# Side-chain replacements in a minibinder for methyltransferase type 11

Target, methyltransferase type 11: MKIKITKVDTLNGDGSITLEECGLKIGEVLEVDGHFNDGSYCVIAPRNSEFIQAGDNISVSKDECEVVEE

Starting minibinder: NNRSRALMFHYLRHDFGRRAMEMLPANPASREAAQEVVVETAREMARLLRRGELTEAEVDRVFDRHEAALRARGLDPDEMRRHVLEALRAQ

Predicted starting complex, target first:
């Protein structure tokens, strides 16, 4: 399954660290590597950033992306 | 390990802030006033986690640095620290 990132600046609701701070970009297509218990998608970080290293798992909420390939 | 780090990062990115806001009255002013300190507290721990240096002792030090600011916003840093330590031990 693949998702396209649609928001990277969300602290709204529950977030303390944004997807932009995890090194993700709007329009970027990523393979889903699982799900967290809250239903957010697990992806593999494509590059180093302040809080995450390339290859680490990070969560993407359903309202921060859209499914582009099932 | 990578799975444990991912679960702890997910906690810091999502659950930590949510639990903190649940301690506050449901008015926007209280939550807005606390958000900056809560976000910075989570970011300090996330930086340590990235370096493989997030230990119970470092969690204690982070909360010692932010204790006054968290209390001034109506948060309970002792309860927040307890939840973080529980999350860390579960990994």
């Amino acid at each position: 399954m693949k998702i396209k990132i649609t928001k990277v600046d969300t602290l709204n609701g529950d977030g303390s660290i944004t997807l932009e701070e995890c090194g993700l970009k709007i329009g970027e297509v990523l393979e889903v590597d699982g799900h967290f218990n809250d239903g957010s998608y697990c992806v593999i970080a494509p590059r180093n950033s302040e809080f995450i290293q390339a290859g680490d798992n990070i969560s993407v909420s359903k309202d921060e992306c859209e499914v582009v390939e099932e | 390990n990578n799975r444990s780090r991912a679960l702890m990062f997910h906690y810091l990115r999502h659950d930590f802030g949510r639990r903190a806001m649940e301690m506050l009255p449901a008015n926007p002013a209280s939550r807005e006033a606390a958000q900056e300190v809560v976000v910075e507290t989570a970011r300090e721990m996330a930086r340590l986690l990235r370096r493989g240096e997030l230990t119970e002792a470092e969690v204690d030090r982070v909360f010692d640095r932010h204790e006054a600011a968290l209390r001034a916003r109506g948060l309970d840093p002792d309860e927040m620290r307890r939840h973080v330590l529980e999350a860390l031990r579960a990994q």

All structures here are models, so every effect on binding is a prediction rather than a measurement.

## Trial 1

L7M+R13H+R47H is predicted to destabilize the complex greatly. In the parent, the best design so far, L7 rests against target F36, and R47 pairs with target E50 while lying against target F51. Binder R13 forms a salt bridge with target E64, touches target I17 and L19, and hydrogen-bonds to the target backbone at S16 and I17. The variant cannot be placed reliably, and this trial alone cannot say which replacement is responsible.

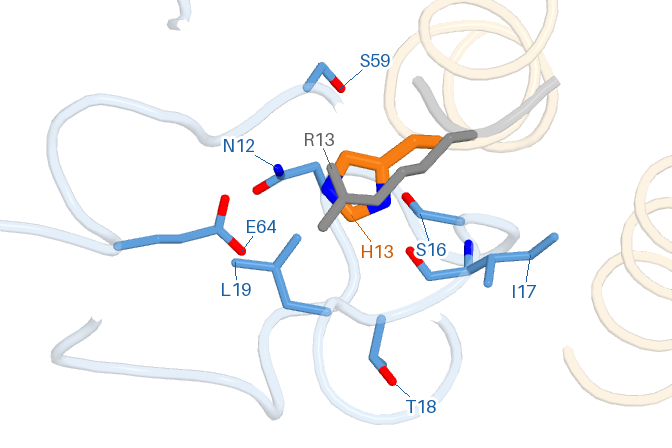
R13H near target S16, I17, L19 and E64, with the old side chain gray, the new one orange and target residues blue. Dashes in these pictures mark polar contacts in a single prediction; the text follows the consensus of the predictions, so the two can differ.

## Trial 2

A large destabilization is predicted for N2Q+R13Y+A42L. Binder N2 originally grazes the target strand at G55, D56 and N57, and binder A42 grazes target S16. Tyrosine lacks the charge that pairs R13 with target E64, and leucine may crowd the space near target S16. These are inferences, since no dependable binding arrangement emerges.

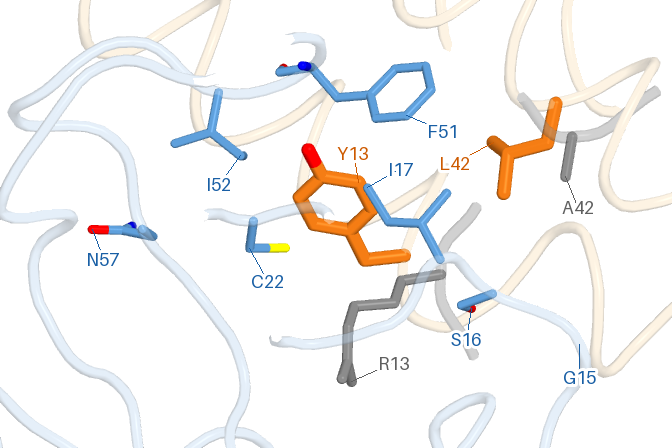
R13Y and A42L near target S16, I17 and F51.

## Trial 3

R13L+H14R+R47H is predicted to leave the complex much less stable. The parent's H14 hydrogen-bonds to target S59, while its R13 and R47 pair with target glutamates. Both pairings are given up, and an arginine one position along helix 1 apparently cannot compensate. The binder's placement becomes uncertain.

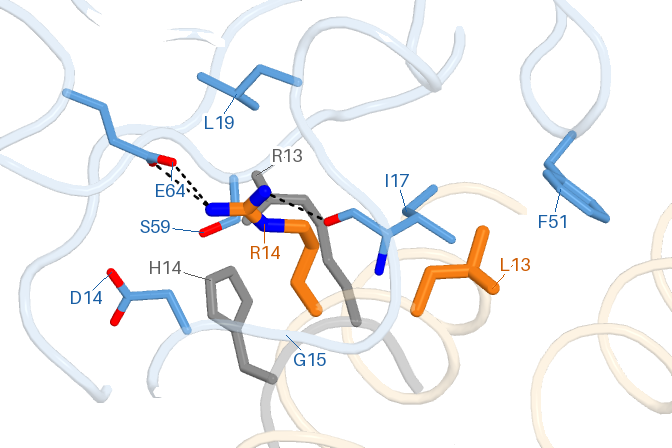
R13L and H14R near target I17, L19, S59 and E64.

## Trial 4

With R18H, predicted stability is essentially unchanged, and the parent stays. Both side chains only brush target D14, so this helix 1 position seems to contribute little. A new hydrogen bond from binder R43 to the backbone of target S16 brings no clear benefit.

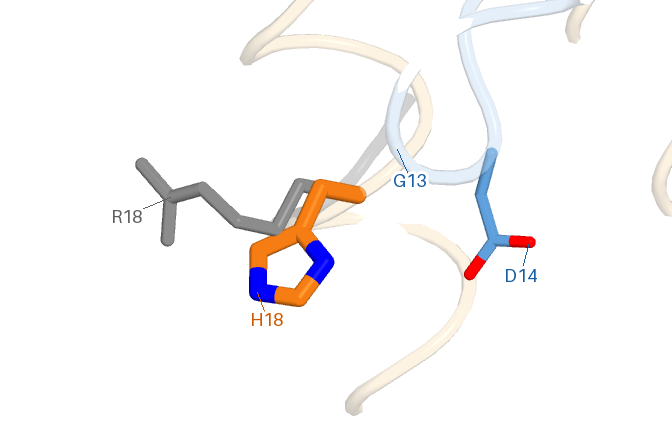
R18H beside target G13 and D14.

## Trial 5

R47N is predicted to leave stability about the same and is not kept. This helix 2 residue loses its salt bridge to target E50 but still lies against target F51. The ion pair appears dispensable, as exposed ones often are because water competes for both charges.

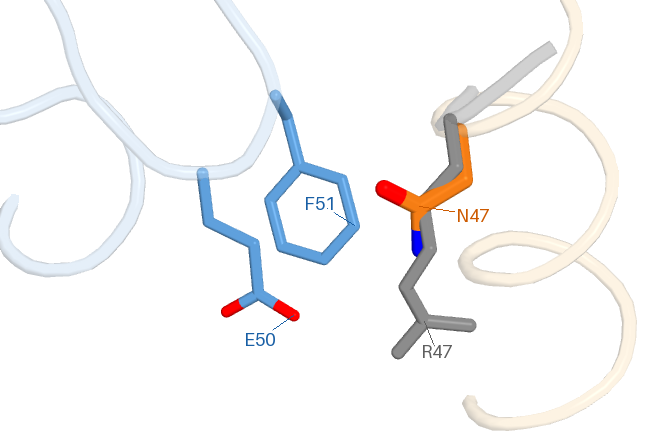
R47N beside target E50 and F51.

## Trial 6

A6M+R13Q+R50K has no appreciable predicted effect, so the parent remains. Binder M6 presses against target F36 and N57, which alanine only grazed. Binder Q13 loses target E64, I17 and L19 but hydrogen-bonds to the backbone of target S59. Binder K50 keeps arginine's hydrogen bond to the backbone of target S49, though not that to E50.

The salt bridge at binder position 13 is therefore not indispensable in this combination. A flexible hydrogen-bond donor may suffice, or M6 may offset a loss.

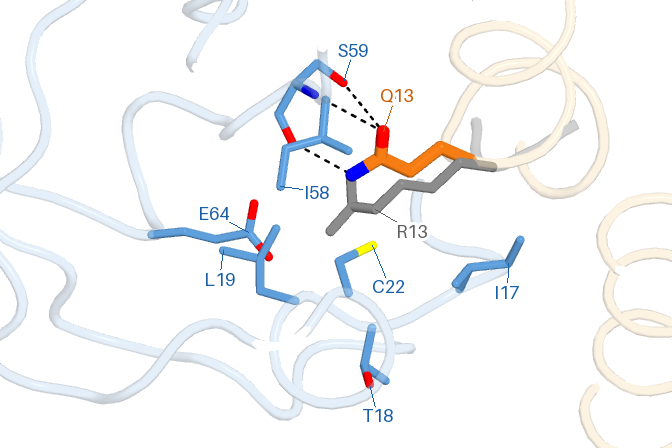
R13Q among target I17, L19, S59 and E64.

## Trial 7

On its own, R13H is predicted to destabilize the complex severely, leaving no trustworthy placement of the binder. This replacement alone could account for trial 1. Histidine is shorter than arginine and mostly neutral, and its ring may be unable to reach target E64 or find the backbone partner that glutamine uses.

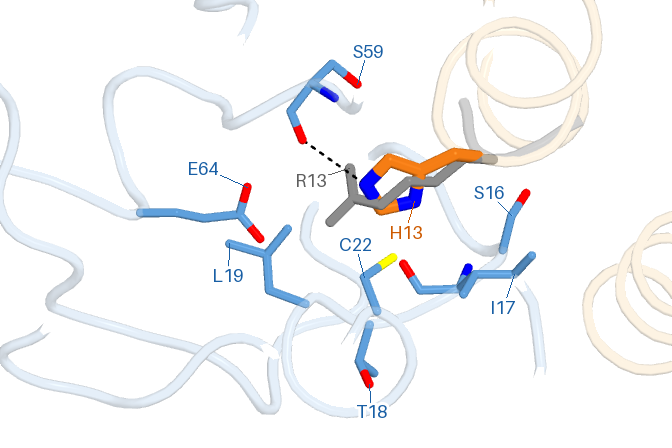
R13H near target S16, I17, L19 and E64.

## Trial 8

The prediction for L12S is a large destabilization. Binder L12 makes only glancing contact with target S16, yet the variant has no reliable bound arrangement. The contacts do not explain this. Leucine may support the binder's own fold, and serine is both less hydrophobic and a poorer helix former.

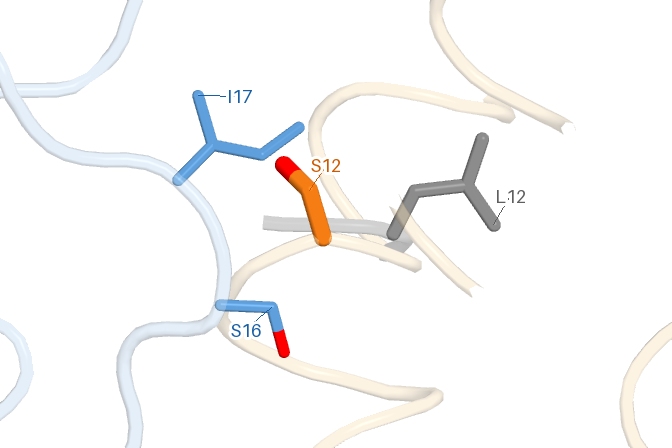
L12S near target S16 and I17, with the variant laid onto the parent's pose.

## Trial 9

L7I+R18K+R43N is predicted to destabilize the complex. Binder I7 draws back from target F36, and K18 brushes target G13 instead of D14. Binder N43 still meets target F51 but loses the salt bridge to target E21, while binder V39 leaves target S16. New hydrogen bonds elsewhere do not compensate. Since position 18 tolerated histidine, binder positions 7 and 43 are the likelier causes.

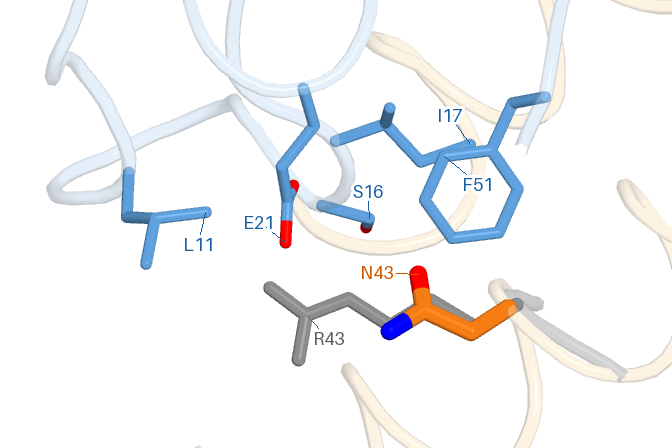
R43N near target I17, E21 and F51.

## Trial 10

The complex is predicted to lose stability with R18W+R47Q+R50Q. Binder W18 makes no lasting target contact, and Q47 exchanges the salt bridge to target E50 for a hydrogen bond. Binder Q50 retains only target F51, losing the backbone bonds to target S49 and E50 and the contacts with I52 and Q53. Given trials 4 and 5, this loosened hold on the target loop is the most plausible cause.

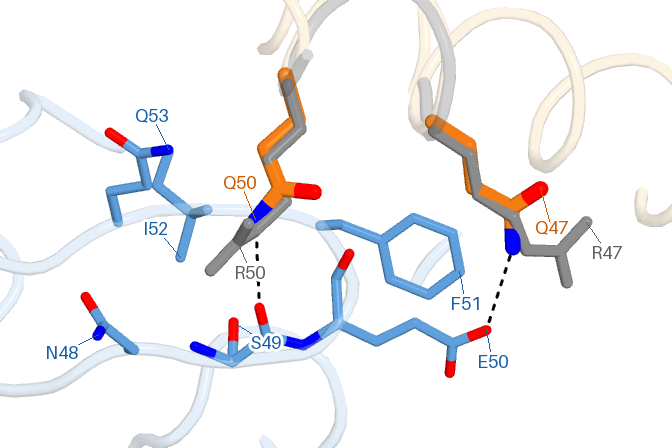
R50Q and R47Q along the target loop from N48 to Q53.

## Trial 11

Y11F+A26G+D78E is predicted to be neutral and is not carried forward. The replacements lie in helix 1, a loop and helix 4 of the binder, and none contacts the target consistently before or after. Binder Q35 and R43 gain hydrogen bonds to the target backbone without a clear effect.

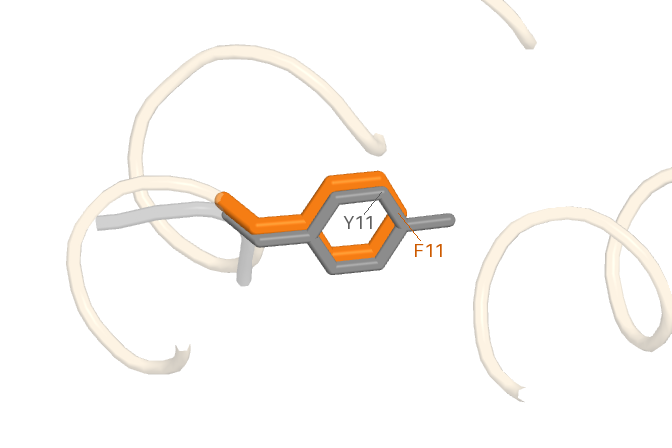
Y11F, with no target residue close enough to be drawn.

## Trial 12

F9L is predicted to stabilize the complex, and the variant becomes the parent. Binder F9, on helix 1, lies against a hydrophobic patch of target I17, C22, F51, I52 and I58. Leucine keeps steady contact only with target I52, so the contacts do not explain the gain. Perhaps the ring is too bulky, and leucine lets the helix settle while keeping the site nonpolar.

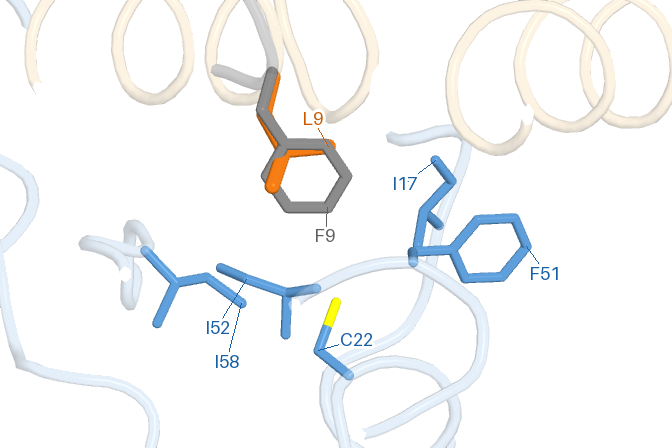
F9L against target I17, C22, F51, I52 and I58.

## Trial 13

Predicted stability holds level with H14F+S30A+E32R, which is not kept. Binder F14 trades histidine's hydrogen bond to target S59 for contact with target N12 and S61. Positions 30 and 32 on binder helix 2 stay clear of the target. Binder L9 loses target I52, and binder V39 shifts from target S16 to G15.

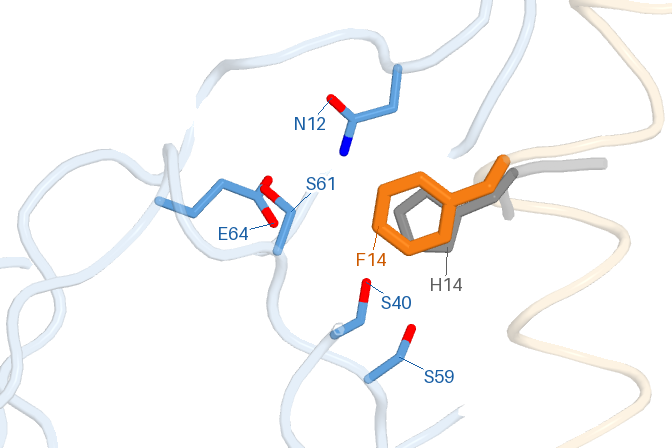
H14F near target N12, S40, S59 and S61.

## Trial 14

H14F alone is likewise predicted to make no real difference, and the parent stays. The same exchange of target S59 for N12 and S61 appears, with the same shifts at binder L9 and V39. The ring's new contacts seem roughly to balance what is lost.

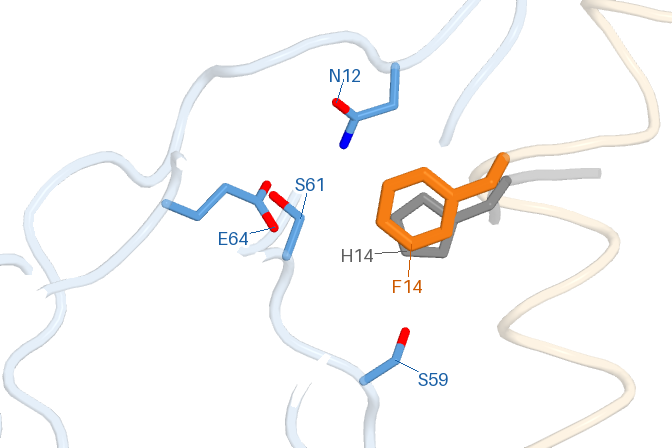
H14F near target N12, S59, S61 and E64.

## Trial 15

L9I+R19I+E40A is predicted to destabilize the complex sharply. Binder I9 keeps target I52 and also meets target D56, while binder positions 19 and 40 remain off the interface. Binder M21 loses target D14, and binder R50 loses target I52. Isoleucine branches close to the backbone and may seat helix 1 differently, but removing the binder's two charged side chains could also disturb its fold.

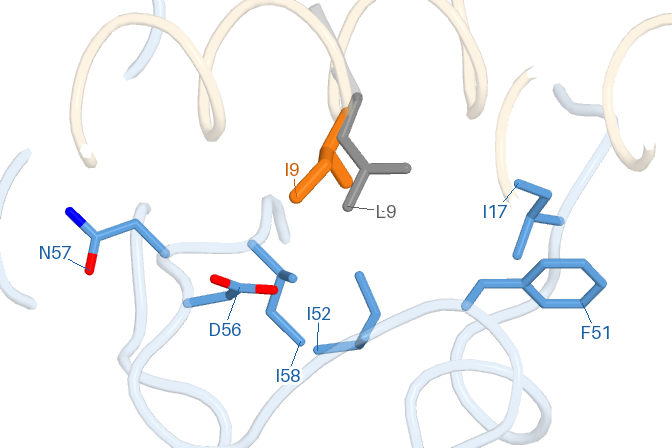
L9I near target I17, I52, D56 and I58.

## Trial 16

A steep drop in stability is predicted for R50M. Methionine still lies along target F51, I52 and Q53, and touches E50, but the hydrogen bonds to target S49 and Q53 disappear. Covering this loop is apparently not enough. Its backbone seems to need a long, positively charged donor, consistent with lysine in trial 6 and the shorter, neutral glutamine in trial 10.

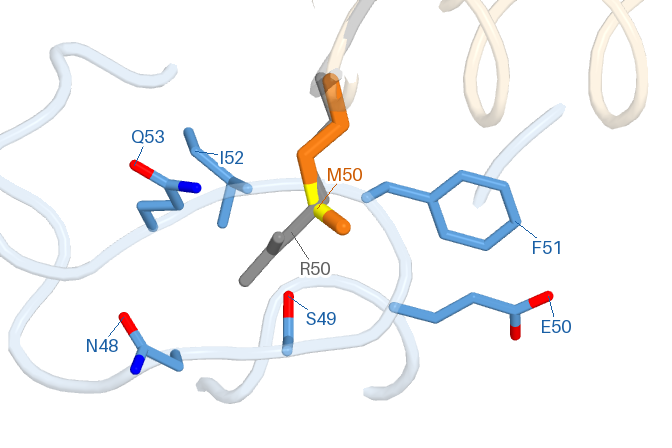
R50M along the target loop from N48 to Q53.

## Trial 17

A6F is predicted to destabilize the complex substantially. The parent's alanine touches target N57, whereas phenylalanine also reaches target F36, C42 and I58. Meanwhile binder M21 loses target D14. The rigid ring may wedge helix 1 away from its preferred position, something the flexible methionine of trial 6 could avoid.

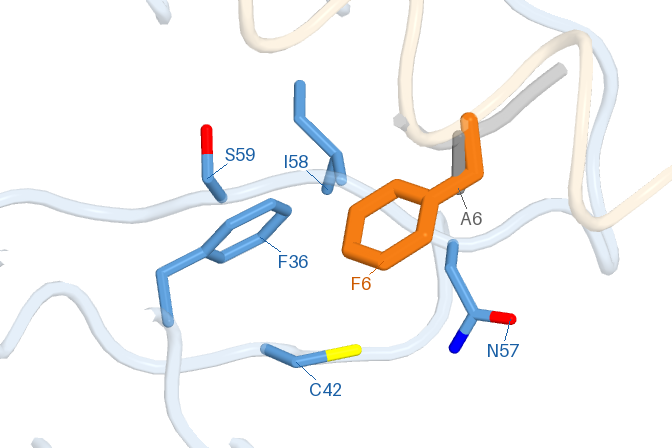
A6F among target F36, C42, N57 and I58.

## Trial 18

For N2K+L7I+R50I, the models predict a destabilized complex. Binder K2 stays against target D56 and adds a hydrogen bond to the backbone of target G55. Binder I7 again retreats from target F36, and I50 covers target F51, I52 and Q53 without arginine's hydrogen bonds. The loss is milder than with R50M, but K2 cannot be credited without a separate test.

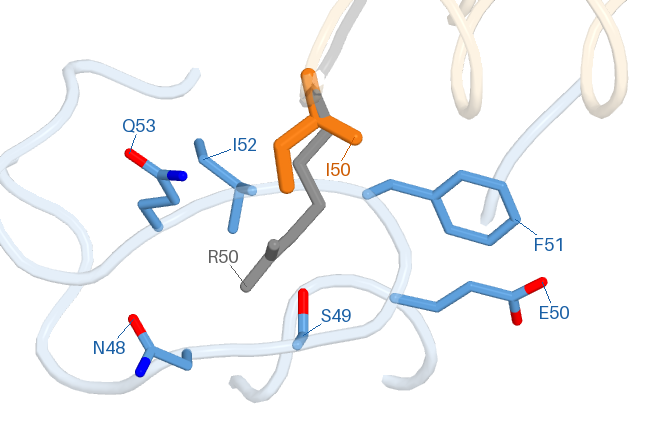
R50I along the target loop from N48 to Q53.

## Trial 19

H14F+M45L+E79I is predicted to stabilize the complex and is kept. Binder F14 gives up the hydrogen bond to target S59 but now lies against target N12, S59 and S61. On binder helix 2, R31 gains a salt bridge with target D14, and Q35 hydrogen-bonds to that residue's backbone. Some contacts with target S16 and N57 are lost.

Neither L45 in binder helix 2 nor I79 in helix 4 has a persistent target contact. Since H14F alone was neutral, one or both probably help indirectly, perhaps by adjusting the binder's helices, with or without help from F14.

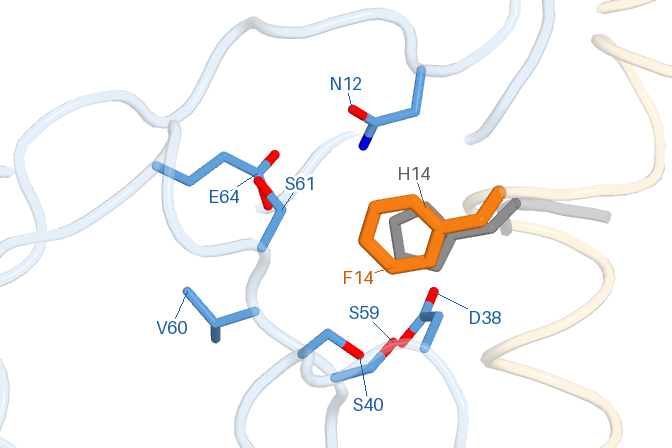
H14F near target N12, S59, S61 and E64.

## The resulting design

The best design carries F9L+H14F+M45L+E79I. It is predicted to form a far more stable complex than the starting binder, with a confidently modeled interface.

Final sequence: NNRSRALMLHYLRFDFGRRAMEMLPANPASREAAQEVVVETARELARLLRRGELTEAEVDRVFDRHEAALRARGLDPDIMRRHVLEALRAQ

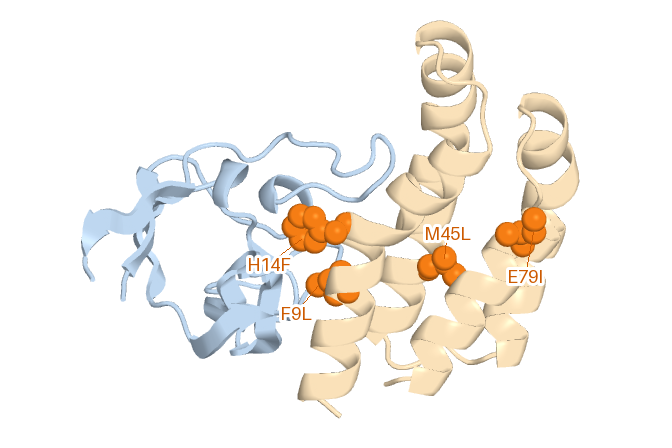
The whole final complex, with the target pale blue, the binder pale orange and the side chains that differ from the start as orange spheres.

## What this target wants from a binder

The predictions favor two long, polar anchors. Binder R13 reaches target E64 and the backbone at target I17 and S59. Glutamine is tolerated there in one combination, but histidine is strongly disfavored, and tyrosine and leucine appear only in badly destabilized variants. Binder R50 hydrogen-bonds to the target loop around S49, where lysine appears acceptable and nonpolar side chains are best avoided.

Nonpolar contacts seem to depend on fit more than size. The models favor leucine over phenylalanine at binder position 9, facing target I17 and I52. Near target F36, they favor alanine over phenylalanine at binder position 6 and, less certainly, leucine over isoleucine at position 7. Binder L12 should not be reduced to serine, despite its slight contact.

Binder R5, H10 and R43 meet target D56, D38 and E21 respectively, and R31 and Q35 engage target D14, though none is tested alone. The predictions leave more freedom at binder positions 14, 18 and 47, where even a hydrogen bond or salt bridge can be given up at little modeled cost.